The target is ClpS from Spirochaetota, an adapter protein that delivers substrates to the ATP-dependent Clp protease. The site in question is a helical patch of its surface, where nonpolar and charged side chains lie together.

Target sequence: MGTRVTHESDTKELVQQDVLPEEPEEYRVFLINDDFTTVEFVISILMTIFHKSLPEATRLTMEVHRKGRGLAGVFPYDIAVTKIQQVHAMARQRGFPLRCTMEKA

Starting binder, an 85-residue minibinder: QDYIDEVALLIEIFKEIFFKMFKSGASEEEMRKAMYEIIEAIKKKDDEDDDDDFGFTDEEIDEIEEQFEEMIEKIVELREEEKEQ

Here is the predicted structure of the unmutated complex.
Amino acid sequence: MGTRVTHESDTKELVQQDVLPEEPEEYRVFLINDDFTTVEFVISILMTIFHKSLPEATRLTMEVHRKGRGLAGVFPYDIAVTKIQQVHAMARQRGFPLRCTMEKA
Amino acid sequence: QDYIDEVALLIEIFKEIFFKMFKSGASEEEMRKAMYEIIEAIKKKDDEDDDDDFGFTDEEIDEIEEQFEEMIEKIVELREEEKEQ
């Protein structure tokens, strides 16, 4: 009971279980404002890790200061985790407490 | 709370970027190009962020451009004064 395929004449959906449409899980990644990380470093992070142009990085840095956080990008889970780890590694190497977080989009 | 004037913050950011470009040997024209690119990015006020009073007036944009231009001229002038010694 329950193992038989009782679907009608749809041709391919049932025979290709291992080829499912995947909706990519996307995560919003934010930089969090603090009083110790320099604006120069934040711009550097946005340009190197998040591949923003200089003008975009400048605008986002202003956003971080004004709103307390800024959206650095939207990525699938594994990439978001990697970006966060890269930000924290670079910040700590310079002695900055810069935080990077993510939340499901 | 952040009483940072948005114009003043932008000028401080540009000052840091620009000084690094200068120390790296960037030309006056490269510095001016970076200025216009930053200003263009700020002028994109047609984003849908309505609860954001991020937009600068045309008058503020003109003032920012003028201050950036003066900053570039001053740094180039200092470089030339050192070479004349």

Every structure and binding outcome here is a computed prediction, with no assay behind it. The starting binder has no reliably modelled position on the target. Each step makes one or more swaps in the template, the best design so far.

Is a variant with Ala41 to Glu, in the binder's second helix, worth ordering over the template? Yes, predicted binding improves greatly. With alanine the binder has no settled placement, whereas Glu41 rests against the target's Pro55, Glu56 and Arg59 and makes a backbone hydrogen bond to Arg59. A longer, acidic side chain plausibly suits this spot by reaching the surface beside a positive charge. This variant becomes the template.

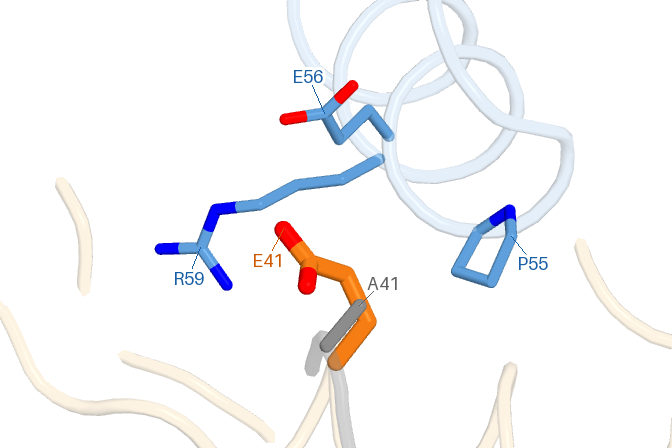
Ala41 to Glu near the target's Pro55, Glu56 and Arg59, with the old side chain gray, the new one orange and target residues blue. The close-ups each come from a single predicted structure, whose polar contacts are dashed; the discussion ignores those that don't recur across predictions.

Do Phe19 to Arg in the first helix, with Lys44 to Arg and Lys45 to Ala in the second, undermine the template? No, they are predicted to build on it. Position 19 has no consistent contact either way, and position 44 loses its backbone hydrogen bond to the target's Arg59. Ala45 now sits against Arg59, which the lysine did not, and Glu41 trades its backbone bond to Arg59 for a salt bridge. Removing a long, positive side chain may make room for that arginine, though no swap is tested alone. All three are kept.

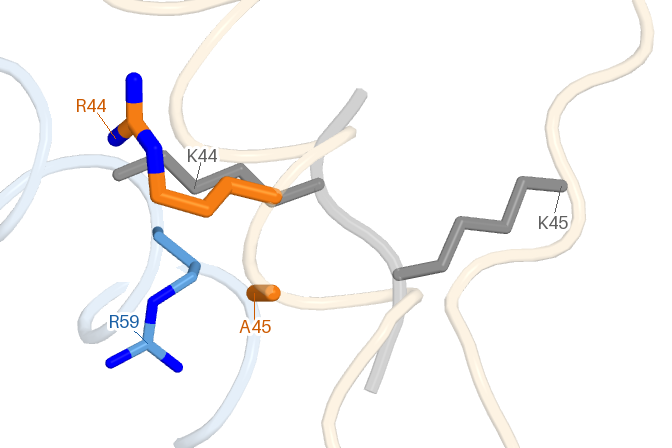
Lys44 to Arg and Lys45 to Ala, with the target's Arg59.

With Leu10 to Tyr and Ile13 to Leu in the first helix, and Glu37 to Val in the second, does the binder become less sticky? Yes, far less in the prediction, and no dependable complex emerges. In the template, Leu10 lies on the target's Met62, Ile13 fits against Val39, Thr58 and Thr61, and Glu37 only grazes Pro55. A bulkier ring or different branching could spoil that nonpolar fit, but the swaps cannot be separated.

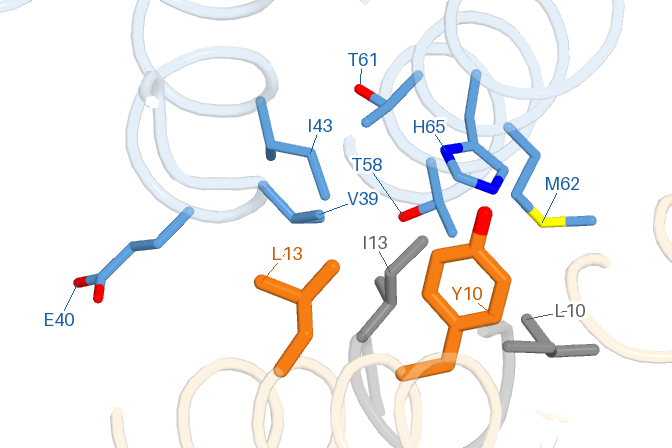
Leu10 to Tyr and Ile13 to Leu, with target residues including Val39, Thr58, Thr61 and Met62.

After Ile38 to Pro and Ala45 to Gln, both in the second helix, how well does the binder bind? Probably far less well, as the model can no longer place it with confidence. Ile38 covers the target's Pro55 and Thr58 in the template, and Ala45 meets Arg59. Proline lacks the backbone hydrogen a helix needs, so it may distort this one, while glutamine could crowd the arginine.

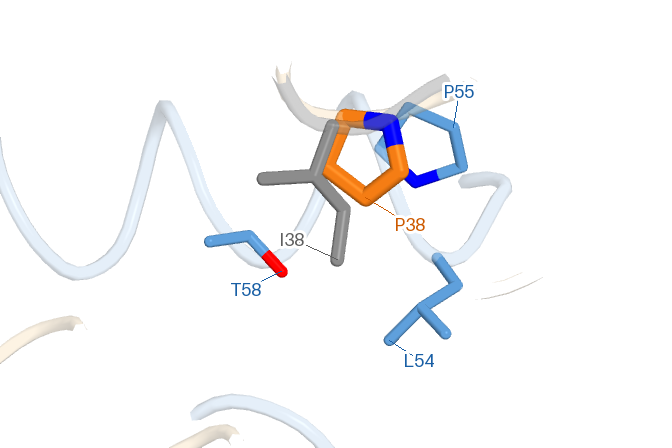
Ile38 to Pro, with the target's Leu54, Pro55 and Thr58.

Up, down or flat: what do Glu41 to Phe, with Asp53 to Trp and Phe54 to Trp in the binder's loop, do to predicted binding? Down. Phe41 still touches the target's Pro55 and Glu56 but gives up the Arg59 salt bridge. Both tryptophans settle on Arg59, abandoning Asp53's backbone hydrogen bond to Arg66 and Phe54's contact with Met62, Glu63 and Arg66. The binder's Phe56 also leaves Met62. Its Phe14 gains the target's Leu54 and Thr58, apparently too little to compensate.

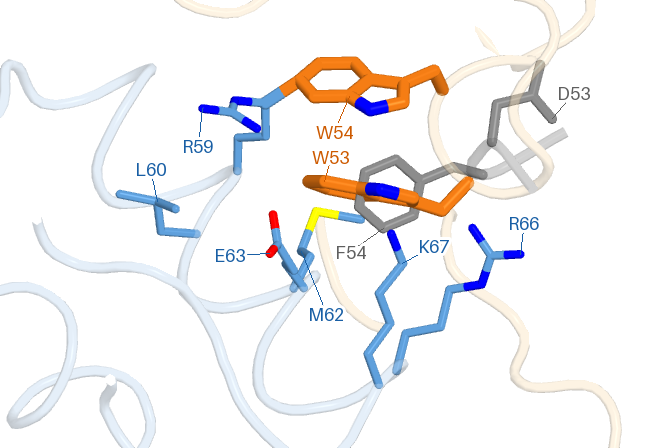
Asp53 to Trp and Phe54 to Trp, with target residues including Arg59, Met62, Glu63 and Arg66.

Do Glu37 to Phe in the second helix and Asp50 to Tyr in the loop make the association less stable? Yes, much less stable by prediction, with no trustworthy arrangement left. Glu37 merely brushes the target's Pro55 and Asp50 has no lasting contact, so lost contacts do not explain this. Trading acids for aromatic rings might weaken the general attraction to the site's basic residues.

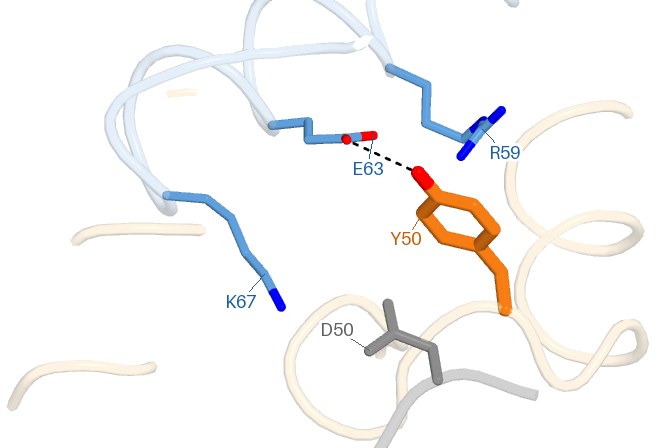
Asp50 to Tyr, with the target's Arg59, Glu63 and Lys67.

Would Glu41 to Lys, paired with Asp50 to Glu in the loop, be a better variant to order? No, predicted binding drops sharply and the placement becomes uncertain. The loop swap keeps its charge, at a position without regular contact. Lys41, however, puts a positive charge where glutamate pairs with the target's Arg59. That reversal is the likelier cause, even though it removes a like charge from beside the target's Glu56.

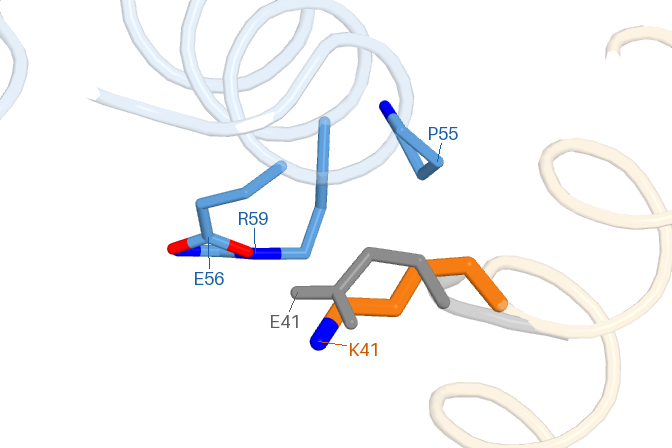
Glu41 to Lys, with the target's Pro55, Glu56 and Arg59.

Is the template undermined by Lys20 to Arg in the first helix and Glu37 to Ile in the second? Yes, severely, according to the model, which finds no convincing complex. Lys20 only skims the target's Glu40, as Glu37 does Pro55, so the contacts explain little. Valine, phenylalanine and isoleucine at 37 have now all accompanied large losses. This suggests that nonpolar residues suit the position poorly, though each comes with other swaps.

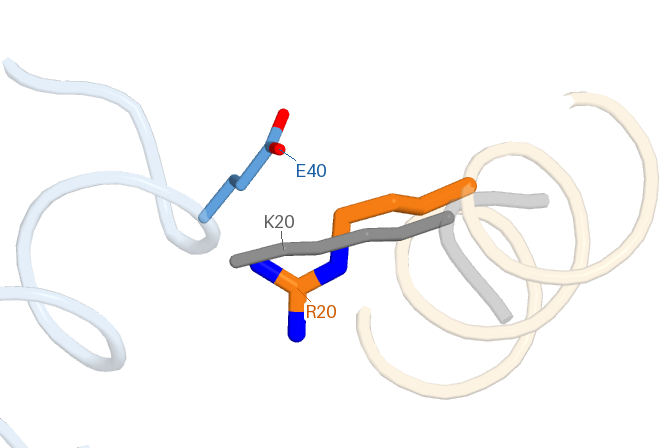
Lys20 to Arg, with the target's Glu40.

Does the binder lose stickiness with Glu41 to Phe and, in the loop, Phe54 to Asp? Yes, a great deal is predicted to go, along with any clear placement. Phe41 cannot form the salt bridge to the target's Arg59, and Asp54 removes the ring lying across Met62, Glu63 and Arg66. The earlier Phe41 variant keeps its footing with tryptophans in the loop, hinting that position 54 needs a ring more than a charge.

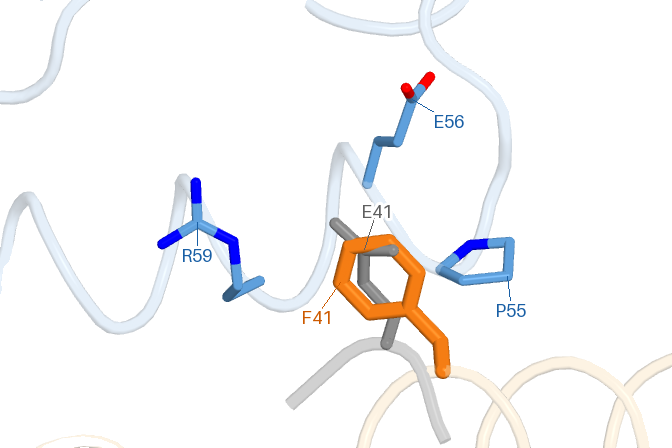
Glu41 to Phe, with the target's Pro55, Glu56 and Arg59.

How well does it bind after Ala34 to Gly in the second helix, plus Asp53 to Gln and Phe56 to Arg in the loop? Probably much less well, and the model cannot settle on a complex. In the template, Ala34 just reaches the target's Leu54, Asp53 makes a backbone hydrogen bond to Arg66, and Phe56 rests on Met62. Glycine may loosen the helix, while arginine brings charge to a nonpolar contact. Any of the three could contribute.

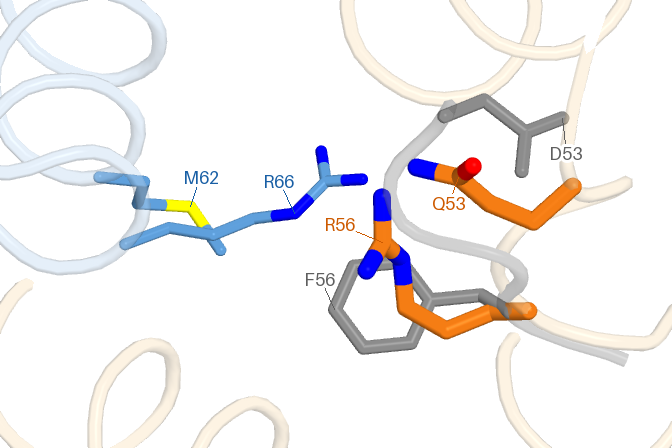
Asp53 to Gln and Phe56 to Arg, laid onto the earlier design's pose, with the target's Met62 and Arg66.

Does Arg32 to Leu, in the second helix, send predicted binding up, down or leave it flat? Up. Neither side chain keeps any contact with the target, so the effect appears indirect. Elsewhere, the binder's Ile38 gains the target's Leu54, and Asp53 forms a salt bridge with Arg66. Leucine may steady the binder's fold, or shedding a positive charge may help near a basic patch. The swap joins the template.

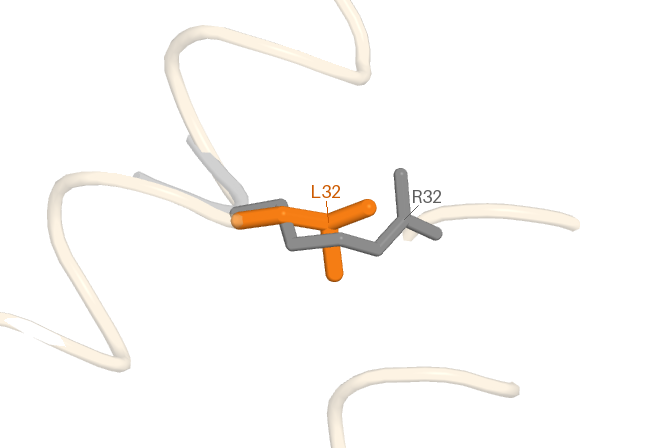
Arg32 to Leu, with no target residue close enough to be drawn.

Is the association destabilized by Glu6 to Gln in the first helix, Ile38 to Tyr in the second and Phe54 to Asp in the loop? Yes, heavily in the prediction, which offers no reliable docking. Glutamine cannot keep Glu6's salt bridge to the target's Arg66. Tyrosine may be too large for Ile38's place against Leu54, Pro55 and Thr58, and aspartate again removes the ring, here lying on Arg59, Met62, Glu63 and Arg66. The blame cannot be divided.

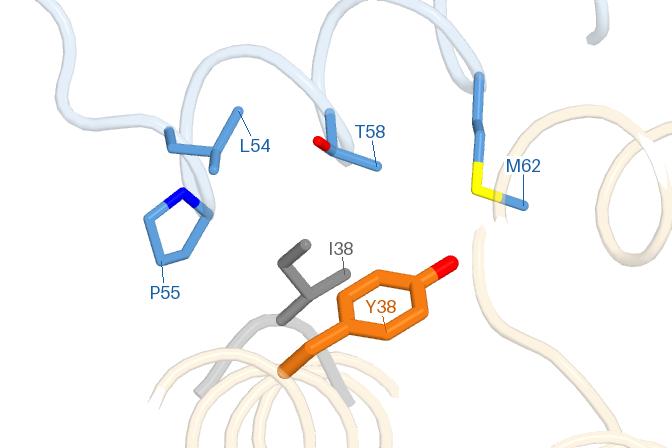
Ile38 to Tyr, laid onto the earlier design's pose, with the target's Leu54, Pro55, Thr58 and Met62.

Should one order Ile4 to His, in the opening loop, combined with Ile13 to Ser and Lys20 to Tyr in the first helix? No, predicted binding falls steeply. Position 4 stays clear of the target. Ser13 retains Val39 but loses Thr58, and Tyr20 forfeits the salt bridge that Lys20 makes with Glu40 in this template. The binder's Leu9 and Phe54 both leave Met62, and the Asp53 salt bridge to Arg66 goes. Although Phe14 picks up the target's Ile43, Leu54 and Thr58, the lost packing and charge pairing seem to matter more.

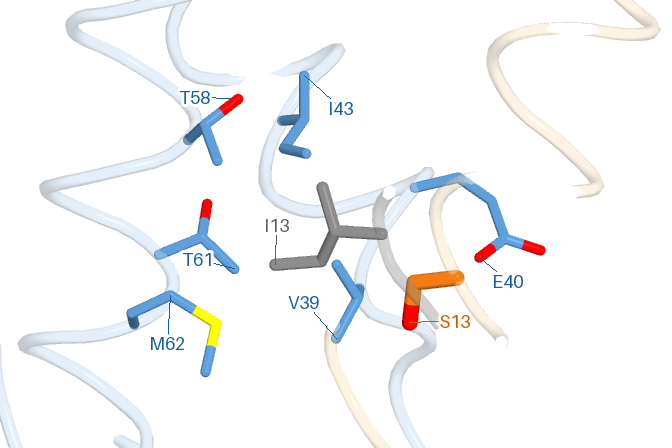
Ile13 to Ser, with target residues including Val39, Thr58, Thr61 and Met62.

Does Asp51 to His, in the loop, undermine what the template does well? No, it is predicted to keep pace. Neither residue holds a contact with the target. The nearby salt bridge from Asp53 to the target's Arg66 disappears at no evident cost, suggesting that it is dispensable. The template stays unchanged.

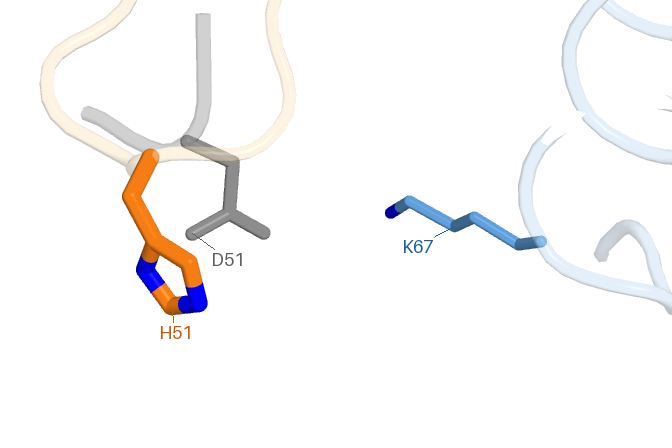
Asp51 to His, with the target's Lys67.

With Glu16 to Asp in the first helix, is the binder less sticky? Yes, far less, the model predicts. Glu16 hardly touches the target's Glu40, but Asp16 presses against it, bringing like charges together. The binder's Asp49 gains a salt bridge to Lys67 while Asp53 loses its bridge to Arg66. The shorter side chain probably has less freedom to steer its charge away, and aspartate is also less comfortable in a helix.

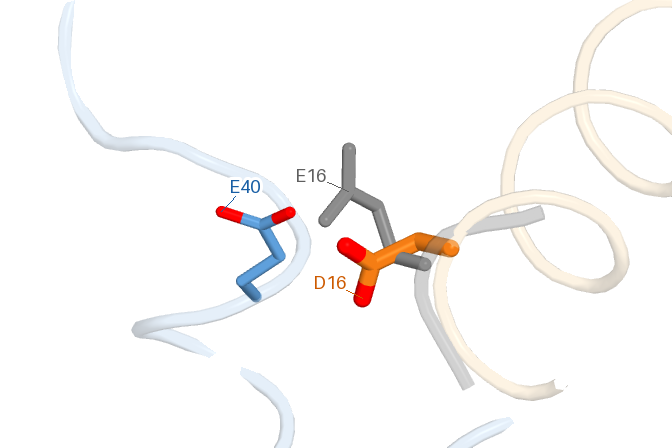
Glu16 to Asp, with the target's Glu40.

After Glu37 to Asp in the second helix and Asp53 to Leu in the loop, how well does it bind? Probably better than before. Asp37 keeps both the negative charge and the faint touch on the target's Pro55. Leu53 gives up salt bridges to Arg66 and Lys67, but preserves the backbone hydrogen bond to Arg66 and lies against Glu63 and Lys67, plausibly along their carbon stems. The binder's Ile13 gains Met62 and Ile17 gains Ile43, while Glu6 stops packing against Arg66. Better nonpolar contact may explain the gain, though neither swap is isolated. Both are carried forward.

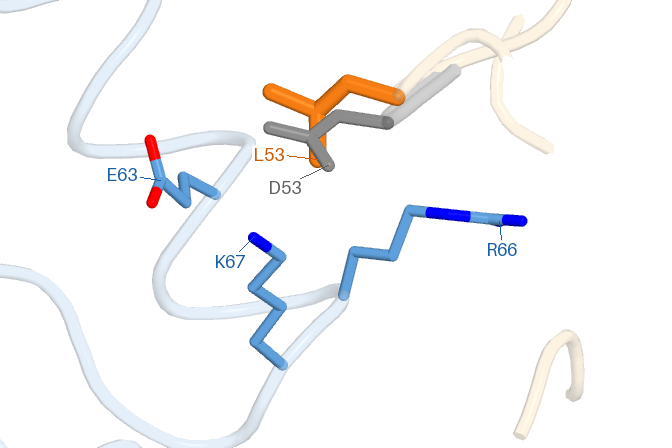
Asp53 to Leu, with the target's Glu63, Arg66 and Lys67.

Up, down or flat: how does Leu9 to Tyr, in the first helix, affect predicted binding? Down. Tyr9 keeps leucine's contacts with the target's Met62 and His65 and adds Val39. The binder's Glu6 and Asp37 also settle against Arg66 and Pro55 respectively, but Ile13 loses Thr58. The larger ring may nudge the helix out of its best fit, so extra contact need not help.

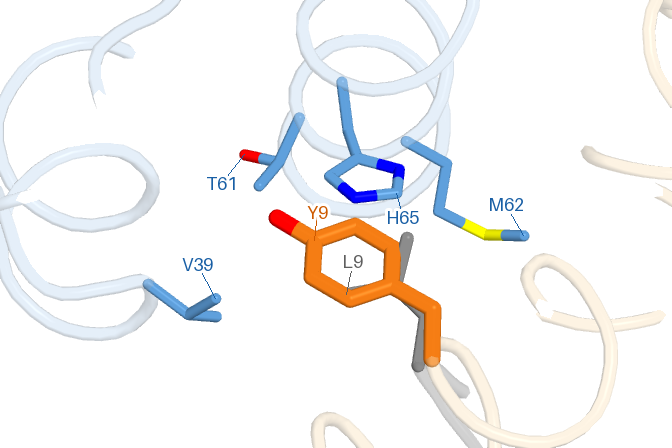
Leu9 to Tyr, with the target's Val39, Thr61, Met62 and His65.

The best design overall is the template that emerges from the Glu37 to Asp and Asp53 to Leu step. It also carries Phe19 to Arg, Arg32 to Leu, Ala41 to Glu, Lys44 to Arg and Lys45 to Ala. It is predicted to bind far better than the start, with a confidently modelled interface.

Final sequence: QDYIDEVALLIEIFKEIFRKMFKSGASEEEMLKAMYDIIEEIKRADDEDDDDLFGFTDEEIDEIEEQFEEMIEKIVELREEEKEQ

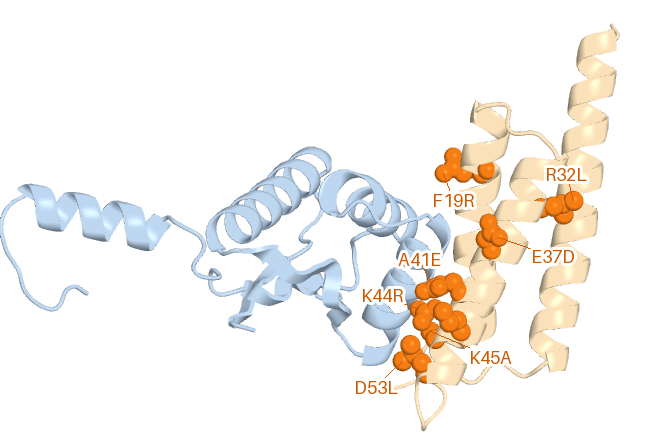
The whole final complex, with the target pale blue, the binder pale orange and side chains that differ from the start as orange spheres.

For this target, the predictions favor nonpolar cover of Met62, supplied by the binder's Leu9, Leu10, Ile13, Ile42, Phe54 and Phe56. Aliphatic side chains suit the adjoining surface: Ile13 on the target's Val39 and Thr58, Ile17 on Ile43 and Leu54, and Ile38 on Leu54, Pro55 and Thr58. Around this center they favor matched charges, most clearly the binder's Glu41 against Arg59, along with Glu6 against Arg66 and Lys20 against Glu40. The favored design also has a small residue at binder position 45, an acid at 37, and leucine at 53 with its backbone bond to Arg66.

The predictions argue most directly against tyrosine at binder position 9 and aspartate at 16. With less certainty, because the swaps come in groups, they discourage lysine or phenylalanine at 41, nonpolar residues at 37, proline or tyrosine at 38, serine at 13, and charges in place of the rings at 54 and 56.